Scientist: The target is a DUF3284 domain-containing protein from Lactobacillaceae: MRTDTLSYKYHYQAKKVDLFRVLIREQLTYFRRSDPTIKALEPGTKIQTHLQTKLNKLETENTMVVKQIVTDELFQLETTQQGGVIVQTFKFEQDRHGRERLVYSEQNTFDQSRSQMNFMVMGGLYKFFYNRGIKKRMQYLDNLALSA

The starting antibody Fv, with heavy (HC) and light (LC) chains each numbered sequentially, is: VH: DVQLQESGPSLVKPSQTLSLTCSVTGDSVKNNSWSWIRKFPGNRLEYMGYVNTSGNTYYNPSLKSRISITRDTSKNQYYLDLNSVTTEDTATYYCANKLLYYWGQGTLVTVSA VL: DIVLTQSPATLSVTPGNSVSLSCRASQSVSRFLHWYQQKSHESPRLLIKYAYARESGIPSRFRGRGRGTRFRLSINSVETEDFGMYFCQQDKTLPYTFGGGTKLEIK

The two are predicted to dock like this:
């Protein structure tokens, strides 16, 4: 079983509280599209999702679960799909100079029997990452938090 | 890494309250949802309930009037109280996170006169 | 409550052979079905989550499949450390419930 990690660090302009709230709100909206009975996100909140990739129009069924929420500090999703598991982490922290930043990371674990499996774009914040840079998505969230 | 450890008495008399502590290391109790599970003689497992990050609880209806799950975020602990126990409450009690990824070692509690 | 029925109750196997364990739910749990191993005097260990996803550190000889009400755990080429109890568990609907277990023992 192989594990790959990708990350991106973003120095945001909004207040941390506002950016965290916007992040959770956007995720809750996504979850509610799949299950309208969900009122709030908490560890263990889960949905079944169907995703299409740009290369394959066939939908794959995935299970997405909120793994951890720490107000104003951390938000983590785990998505289980055929051939692998993806953990998405949003961590609010300070750099070594004390400047506030949001670190987005993806940890991807692949089944060895499926070693040729391509990277799959995960749900939750899917529209924030497909065919665009992570930077543009972080800027979008930051701008939304600034205008709130 | 997250570690959970149950502690409390191994013997409780009928009609008393069974009280257990789960000590958590490697995570803050305030930052997750935490569960209690028990395993009866004969290998039957029962999910007892949880406390979430807001301090709200869920209790298995089979236990609702007898069970209380609380936490102390300053001590990084959460607790099980089970009132009015009988010999049928004899079991190994486990603490775990709500997702049941991390389990304590378990503690056997015997209810006997 | 959702009842999980595991079969067989006991499965005797010679190391090196393959086995398959069954878990049936009284109503659909989608893929919210998980498999645990418990050896004597140990706590349960998560093997498979969401019907088919191996937890980190679990050997590839463990495979899960199923959806809805019917689920299976396969162990290819059973090793001596695999003997013990196996439980399925659902977290689709509260209260979460466990199967009665399958004991895997040496033949």
């Amino acid at each position: 079983m192989r594990t790959d990690t990708l990350s991106y660090k973003y120095h945001y302009q909004a207040k941390k509280v506002d950016l965290f709230r916007v992040l959770i709100r956007e995720q809750l909206t996504y979850f509610r599209r799949s299950d309208p009975t969900i009122k709030a996100l908490e560890p263990g909140t889960k949905i079944q999702t169907h995703l299409q990739t740009k290369l394959n129009k066939l939908e794959t069924e995935n299970t997405m679960v909120v793994k951890q929420i720490v107000t104003d500090e951390l938000f983590q999703l785990e998505t289980t799909q055929q051939g692998g598991v993806i953990v998405q982490t949003f961590k609010f922290e300070q750099d070594r100079h004390g400047r506030e930043r949001l670190v987005y990371s993806e940890q991807n674990t692949f089944d060895q029997s499926r070693s040729q499996m391509n990277f799959m774009v995960m749900g939750g914040l899917y529209k924030f990452f497909y065919n665009r840079g992570i930077k543009k998505r972080m800027q979008y969230l930051d701008n939304l938090a600034l205008s709130a | 890494d997250v570690q959970l450890q149950e502690s409390g008495p191994s013997l409780v008399k009928p009609s008393q309250t069974l009280s257990l502590t789960c000590s958590v290391t490697g995570d803050s109790v305030k930052n997750n949802s935490w569960s209690w599970i028990r395993k009866f003689p004969g290998n039957r497992l029962e999910y007892m309930g949880y406390v979430n990050t807001s301090g709200n609880t869920y209790y298995n209806p089979s236990l609702k009037s007898r069970i209380s799950i609380t936490r102390d975020t300053s001590k990084n602990q959460y607790y099980l109280d089970l009132n009015s126990v009988t010999t049928e409450d004899t079991a190994t009690y486990y603490c775990a996170n709500k997702l049941l990824y991390y389990w304590g070692q378990g503690t056997l509690v015997t209810v006997s006169a | 409550d959702i009842v999980l029925t595991q079969s067989p109750a006991t499965l005797s196997v010679t190391p090196g052979n393959s086995v398959s364990l069954s878990c049936r739910a009284s109503q659909s749990v989608s893929r919210f079905l998980h498999w645990y191993q418990q050896k004597s005097h140990e706590s349960p260990r998560l093997l498979i989550k969401y019907a088919y996803a191996r937890e980190s550190g679990i050997p590839s000889r463990f495979r899960g499949r199923g959806r809805g009400t019917r689920f299976r755990l396969s162990i290819n080429s059973v090793e001596t450390e695999d003997f013990g109890m196996y439980f399925c568990q659902q977290d689709k609907t509260l209260p979460y419930t466990f199967g009665g277990g399958t004991k895997l023992e040496i033949k």

Colleague: The structures are modelled, so every effect on binding is a prediction rather than a measurement.

Scientist: The first round is HC L100→N + LC S30→V. HC L100, in CDR-H3, has no steady target contact, and LC S30, in CDR-L1, grazes target Q48. Is this bad news for binding?

Colleague: No, the prediction is good news, and both mutations stay. LC V30 packs against target Q48, plausibly because valine offers more nonpolar surface. HC N100 has no steady contact either, but neither mutation can be credited alone.

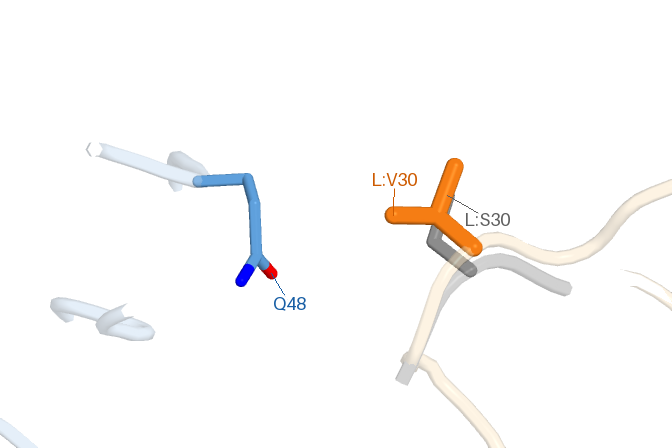
LC S30→V beside target Q48, with the old side chain gray, the new one orange and target residues blue. Dashes in these pictures mark polar contacts in a single prediction; the text follows the consensus of the predictions, so the two can differ.

Scientist: In CDR-L1, LC V30 now rests on target Q48, and LC F32 on target K46 and T63. Could LC V30→Q + LC F32→R weaken the interaction?

Colleague: Yes, it is predicted to weaken it greatly, so the pair is dropped. No reliable pose emerges. Losing two nonpolar side chains may cost packing, and arginine could be repelled by target K46.

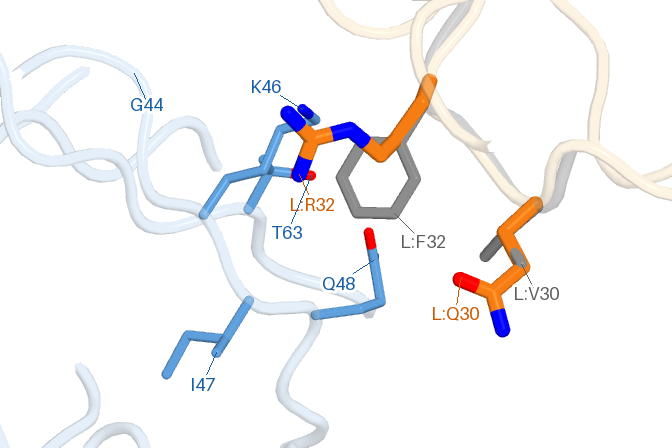
LC V30→Q + LC F32→R laid onto the earlier pose, near target K46, Q48 and T63.

Scientist: LC Y52, in CDR-L2, packs against target T80, Q81 and Q82 and hydrogen-bonds to the T80 backbone. What's the binding outcome of LC Y52→F?

Colleague: No meaningful shift is predicted, so tyrosine stays. Phenylalanine keeps the packing without the hydrogen bond, suggesting that the hydroxyl adds little.

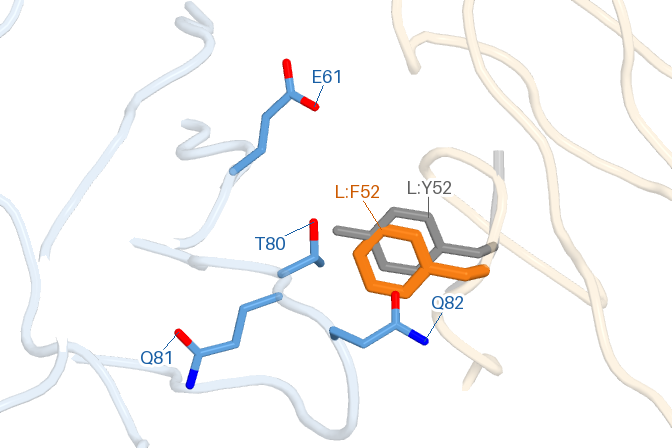
LC Y52→F with target E61, T80, Q81 and Q82.

Scientist: HC N32, in CDR-H1, only brushes target P43. Does HC N32→V outperform the best design so far?

Colleague: No, it underperforms in predicted binding and is set aside. Valine also just brushes target P43, so the contacts don't explain the decline.

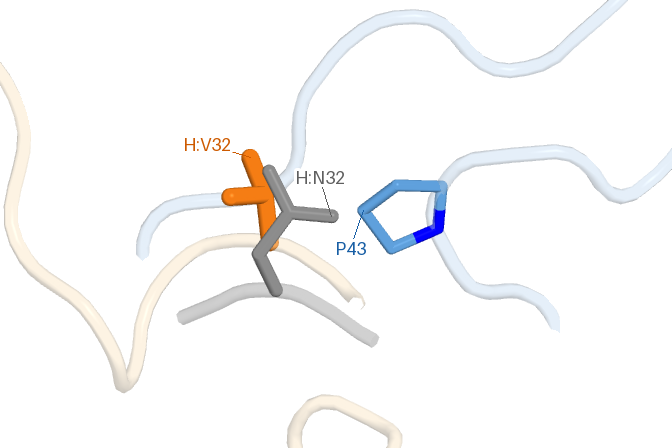
HC N32→V beside target P43.

Scientist: HC N32 still skims target P43, while LC A53, in CDR-L2, sits against target T80. In what direction, if any, would HC N32→I + LC A53→L move binding?

Colleague: Sharply downward, by prediction, and neither is kept. The binder cannot be placed with confidence. Isoleucine may share valine's drawback at HC 32, or leucine may crowd a space that fits alanine.

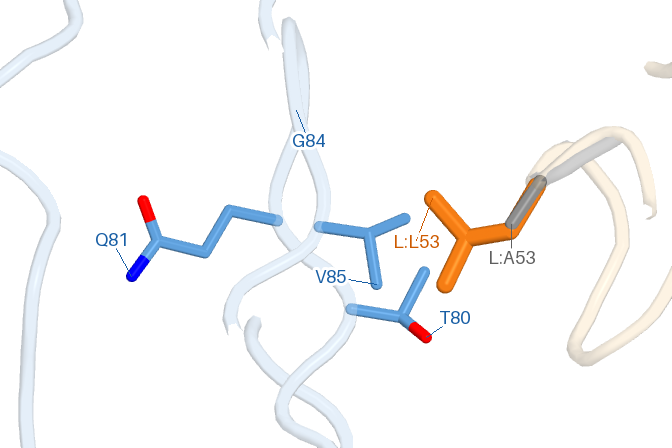
LC A53→L laid onto the earlier pose, near target T80, Q81, G84 and V85.

Scientist: Next is HC N32→Q + HC T53→I + HC L99→V + LC Y52→F. HC N32 grazes target P43, HC T53 in CDR-H2 packs against it, and HC L99 in CDR-H3 meets target G44. LC Y52 lies along target T80 to Q82. Summarise the consequence.

Colleague: Enhanced binding is predicted, making this the best design so far. HC Q32 hydrogen-bonds to the backbone of target K67, perhaps through its longer reach. HC I53 keeps target P43, HC V99 touches target P43, G44 and K67, and HC N100 gains a hydrogen bond to that lysine.

LC F52 again packs without its hydrogen bond. HC Y101 loses its bond to target E78, and LC A53 its packing on target T80. Since LC Y52→F alone is neutral, the gain probably comes from the HC mutations, though none is isolated.

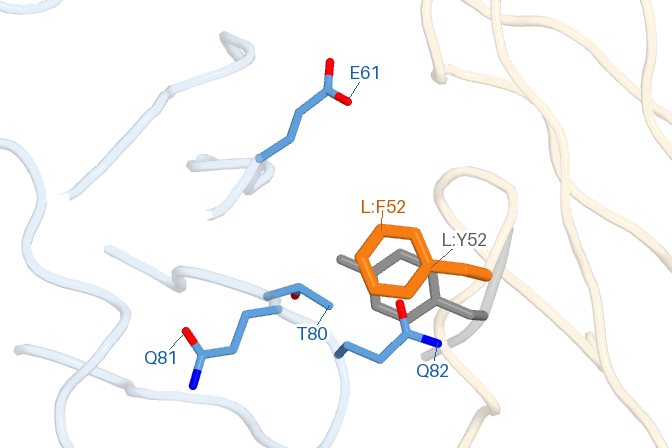
LC Y52→F near target E61, T80, Q81 and Q82.

Scientist: LC F32 now lies against target K46, I47, Q48 and T63. Is LC F32→L bad news for binding?

Colleague: Yes, in this design it is predicted to be very bad news, and phenylalanine stays. Leucine holds target K46 and Q48 but loses I47 and T63. HC V99 also leaves target P43 and K67, and HC N100 loses its hydrogen bond, so the smaller side chain may alter how the whole Fv sits.

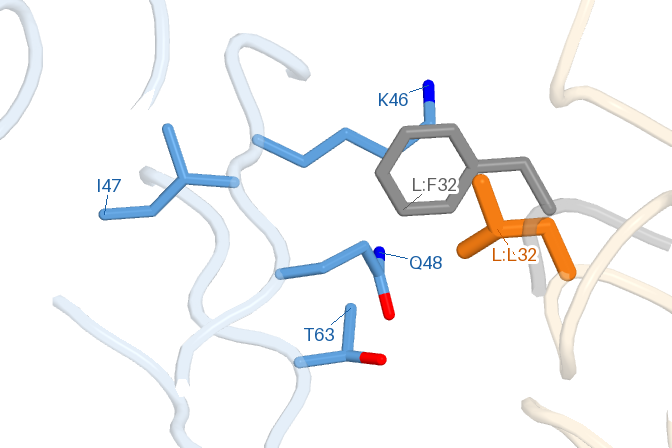
LC F32→L with target K46, I47, Q48 and T63.

Scientist: HC K98, in CDR-H3, forms a salt bridge with target E42 in the starting design but has no steady contact now. Could HC K98→L weaken the interaction?

Colleague: Unlikely; it is expected to strengthen it, and is carried forward. Leucine makes no steady contact itself, but HC Q32 gains packing on target P43, the HC V99 backbone hydrogen-bonds to target K67, and HC N100 bonds to that residue's backbone. Removing a charge with no target partner may help the loop settle.

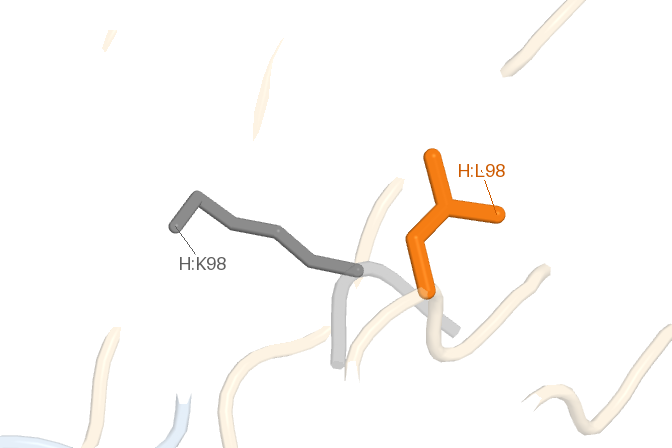
HC K98→L, with no target residue close enough to be drawn.

Scientist: HC N100 bonds to the backbone of target K67, which HC Y101 brushes. LC S56 in CDR-L2 has no steady contact, and LC Y96 in CDR-L3 grazes target K46. What's the outcome of HC N100→S + HC Y101→R + LC S56→G + LC Y96→P?

Colleague: A large reduction in predicted binding, so all are discarded. There is no trustworthy pose to inspect. Serine may be too short for the bond, arginine may repel target K67, and glycine or proline could disturb loop shape.

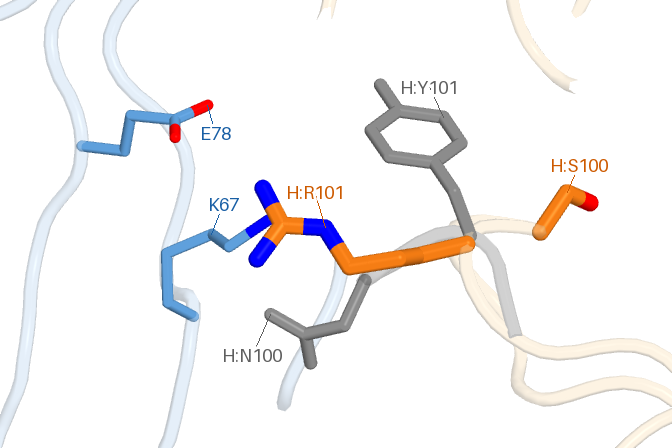
HC N100→S + HC Y101→R with target K67 and E78.

Scientist: HC N56, in CDR-H2, has no steady target partner, while HC N100 holds the backbone of target K67. Does HC N56→D + HC N100→M outperform the best design so far?

Colleague: No, its computed binding falls far short, and it is dropped. The pose is uncertain. Methionine cannot replace the amide's hydrogen bonding, which may matter, but the added negative charge could also contribute.

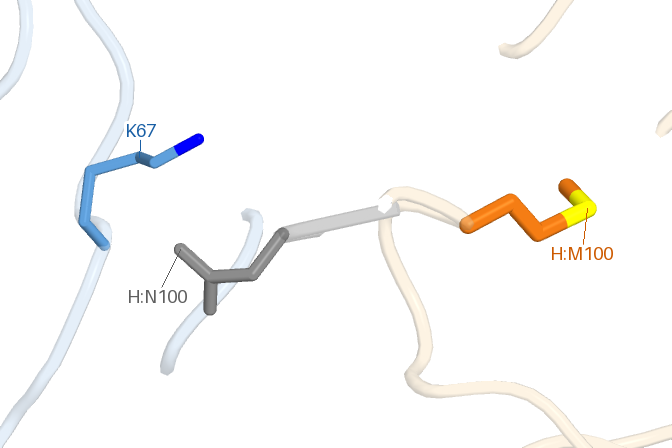
HC N100→M laid onto the earlier pose, beside target K67.

Scientist: HC N31 in CDR-H1 rests on target V70, and HC Y101 skims target K67. In CDR-L2, LC Y50 covers target T63 and T80, and LC R54 forms a salt bridge with target D111. Which way, if any, would HC N31→E + HC Y101→I + LC Y50→I + LC R54→Y move binding?

Colleague: Steeply downward in the prediction, so none is kept. HC E31 and LC I50 retain their packing partners, but HC I101 has no steady contact, LC Y54 merely grazes target M1 and D111, and LC F32 loses target Q48. The missing salt bridge is one possible cause among several.

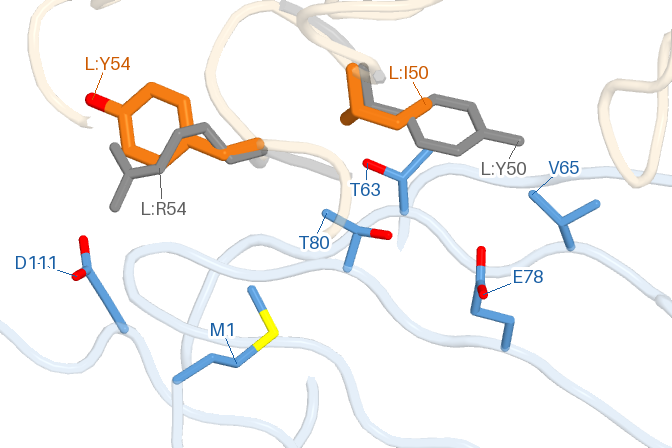
LC Y50→I + LC R54→Y with target M1, T63, V65, E78, T80 and D111.

Scientist: HC N100 still bonds to the backbone of target K67, and LC Y50 packs against target T63 and T80. Summarise the consequence of HC N100→W + LC Y50→S.

Colleague: Greatly reduced binding is predicted, and the pair is rejected. No dependable pose appears. Tryptophan may be too bulky beside the target backbone, while serine gives up a ring that lies across the target's strands.

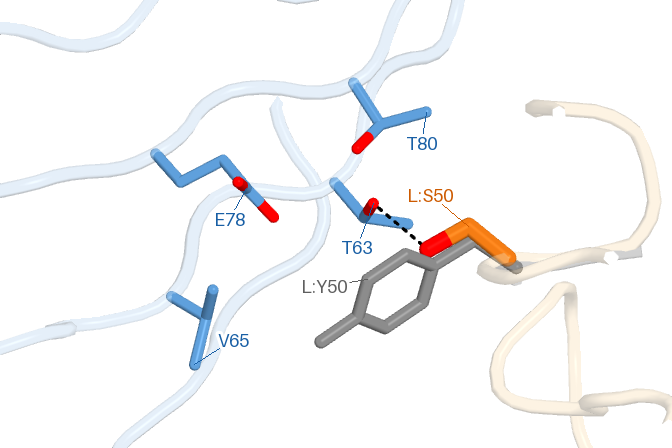
LC Y50→S with target T63, V65, E78 and T80.

Scientist: LC D91, in CDR-L3, packs against target K46 and hydrogen-bonds to it through its own backbone. Is LC D91→N bad news?

Colleague: No, neither good nor bad for predicted binding, so aspartate stays. Both contacts persist, probably because asparagine is similar in size and a backbone bond needs no side-chain charge.

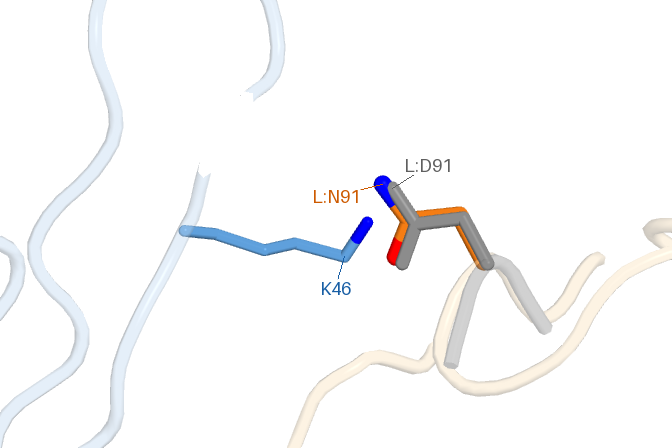
LC D91→N beside target K46.

Scientist: LC F32 currently touches target K46, Q48 and T63. Could LC F32→L, made on the best design so far, weaken the interaction?

Colleague: Unlikely; here it is predicted to strengthen it, and is kept. Leucine packs against target K46 and T63. LC Y50 leaves target T63 to pack against and hydrogen-bond with target E78, while LC F52 trades target Q81 and Q82 for G84. Only HC K98→L separates this from the earlier attempt, so a better-seated CDR-H3 may let the LC shift favorably.

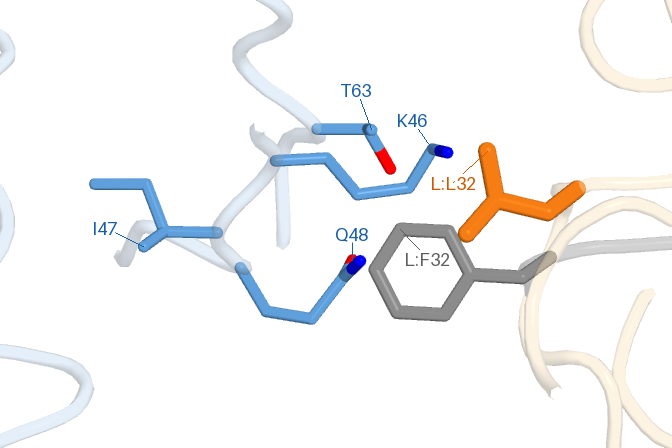
LC F32→L among target K46, I47, Q48 and T63.

Scientist: HC S33, in CDR-H1, only grazes target P43. What's the binding outcome of HC S33→N?

Colleague: No meaningful shift is computed, and serine stays. Asparagine also just grazes target P43. HC S54 loses a hydrogen bond to target E42, apparently at little cost.

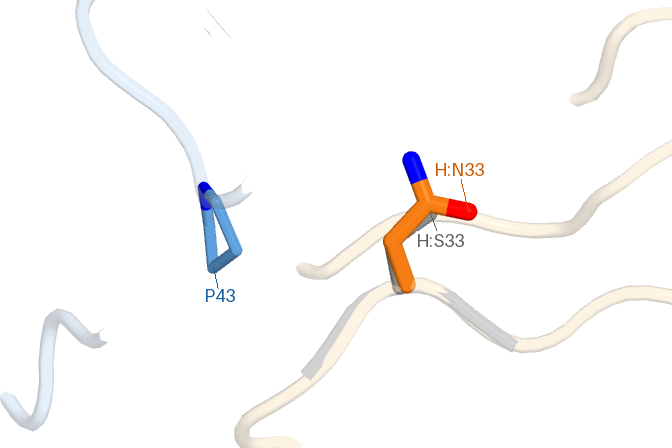
HC S33→N beside target P43.

Scientist: HC N52, in CDR-H2, rests against target E42, and HC N100 bonds to the backbone of target K67. Does HC N52→S + HC N100→L outperform the best design so far?

Colleague: No, it is predicted to underperform badly and is dropped. It has no reliable pose. Serine may lose packing, and leucine's side chain cannot hydrogen-bond. The starting design accommodates HC L100, though, so any need for asparagine may depend on its surroundings.

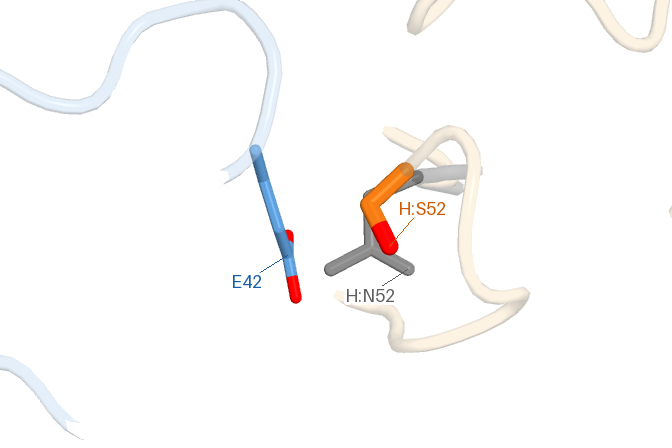
HC N52→S beside target E42.

Scientist: Which design is best overall?

Colleague: The one carrying HC N32→Q + HC T53→I + HC K98→L + HC L99→V + HC L100→N + LC S30→V + LC F32→L + LC Y52→F. Its modelled interface is confident, and its predicted binding is far better than the starting design's: VH: DVQLQESGPSLVKPSQTLSLTCSVTGDSVKNQSWSWIRKFPGNRLEYMGYVNISGNTYYNPSLKSRISITRDTSKNQYYLDLNSVTTEDTATYYCANLVNYYWGQGTLVTVSA VL: DIVLTQSPATLSVTPGNSVSLSCRASQSVVRLLHWYQQKSHESPRLLIKYAFARESGIPSRFRGRGRGTRFRLSINSVETEDFGMYFCQQDKTLPYTFGGGTKLEIK

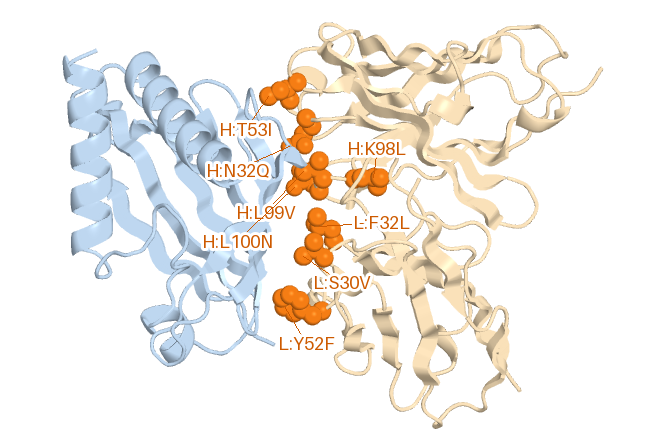
The final complex, with the target pale blue, the binder pale orange and side chains that differ from the start as orange spheres.

Scientist: What does this target want from a binder?

Colleague: The predictions favor amides at HC 32 and HC 100 that reach the backbone of target K67, with branched nonpolar residues, HC I53 and HC V99, around target P43. At HC 98, they prefer leucine to a lysine with no target partner.

Across the strands, they favor LC V30 on target Q48, LC L32 on target K46 and T63, and an aromatic ring at LC 52 on target T80. LC Y50 and framework LC K49 offer target E78 a hydrogen bond and a salt bridge. LC D91 holds target K46 through its backbone and, in the final model, a salt bridge.

They disfavor valine at HC 32, and LC L32 while HC 98 is lysine. Combinations that replace HC N100 or LC Y50, enlarge LC A53 or put arginine at LC 32 also look best avoided, though individual blame is uncertain.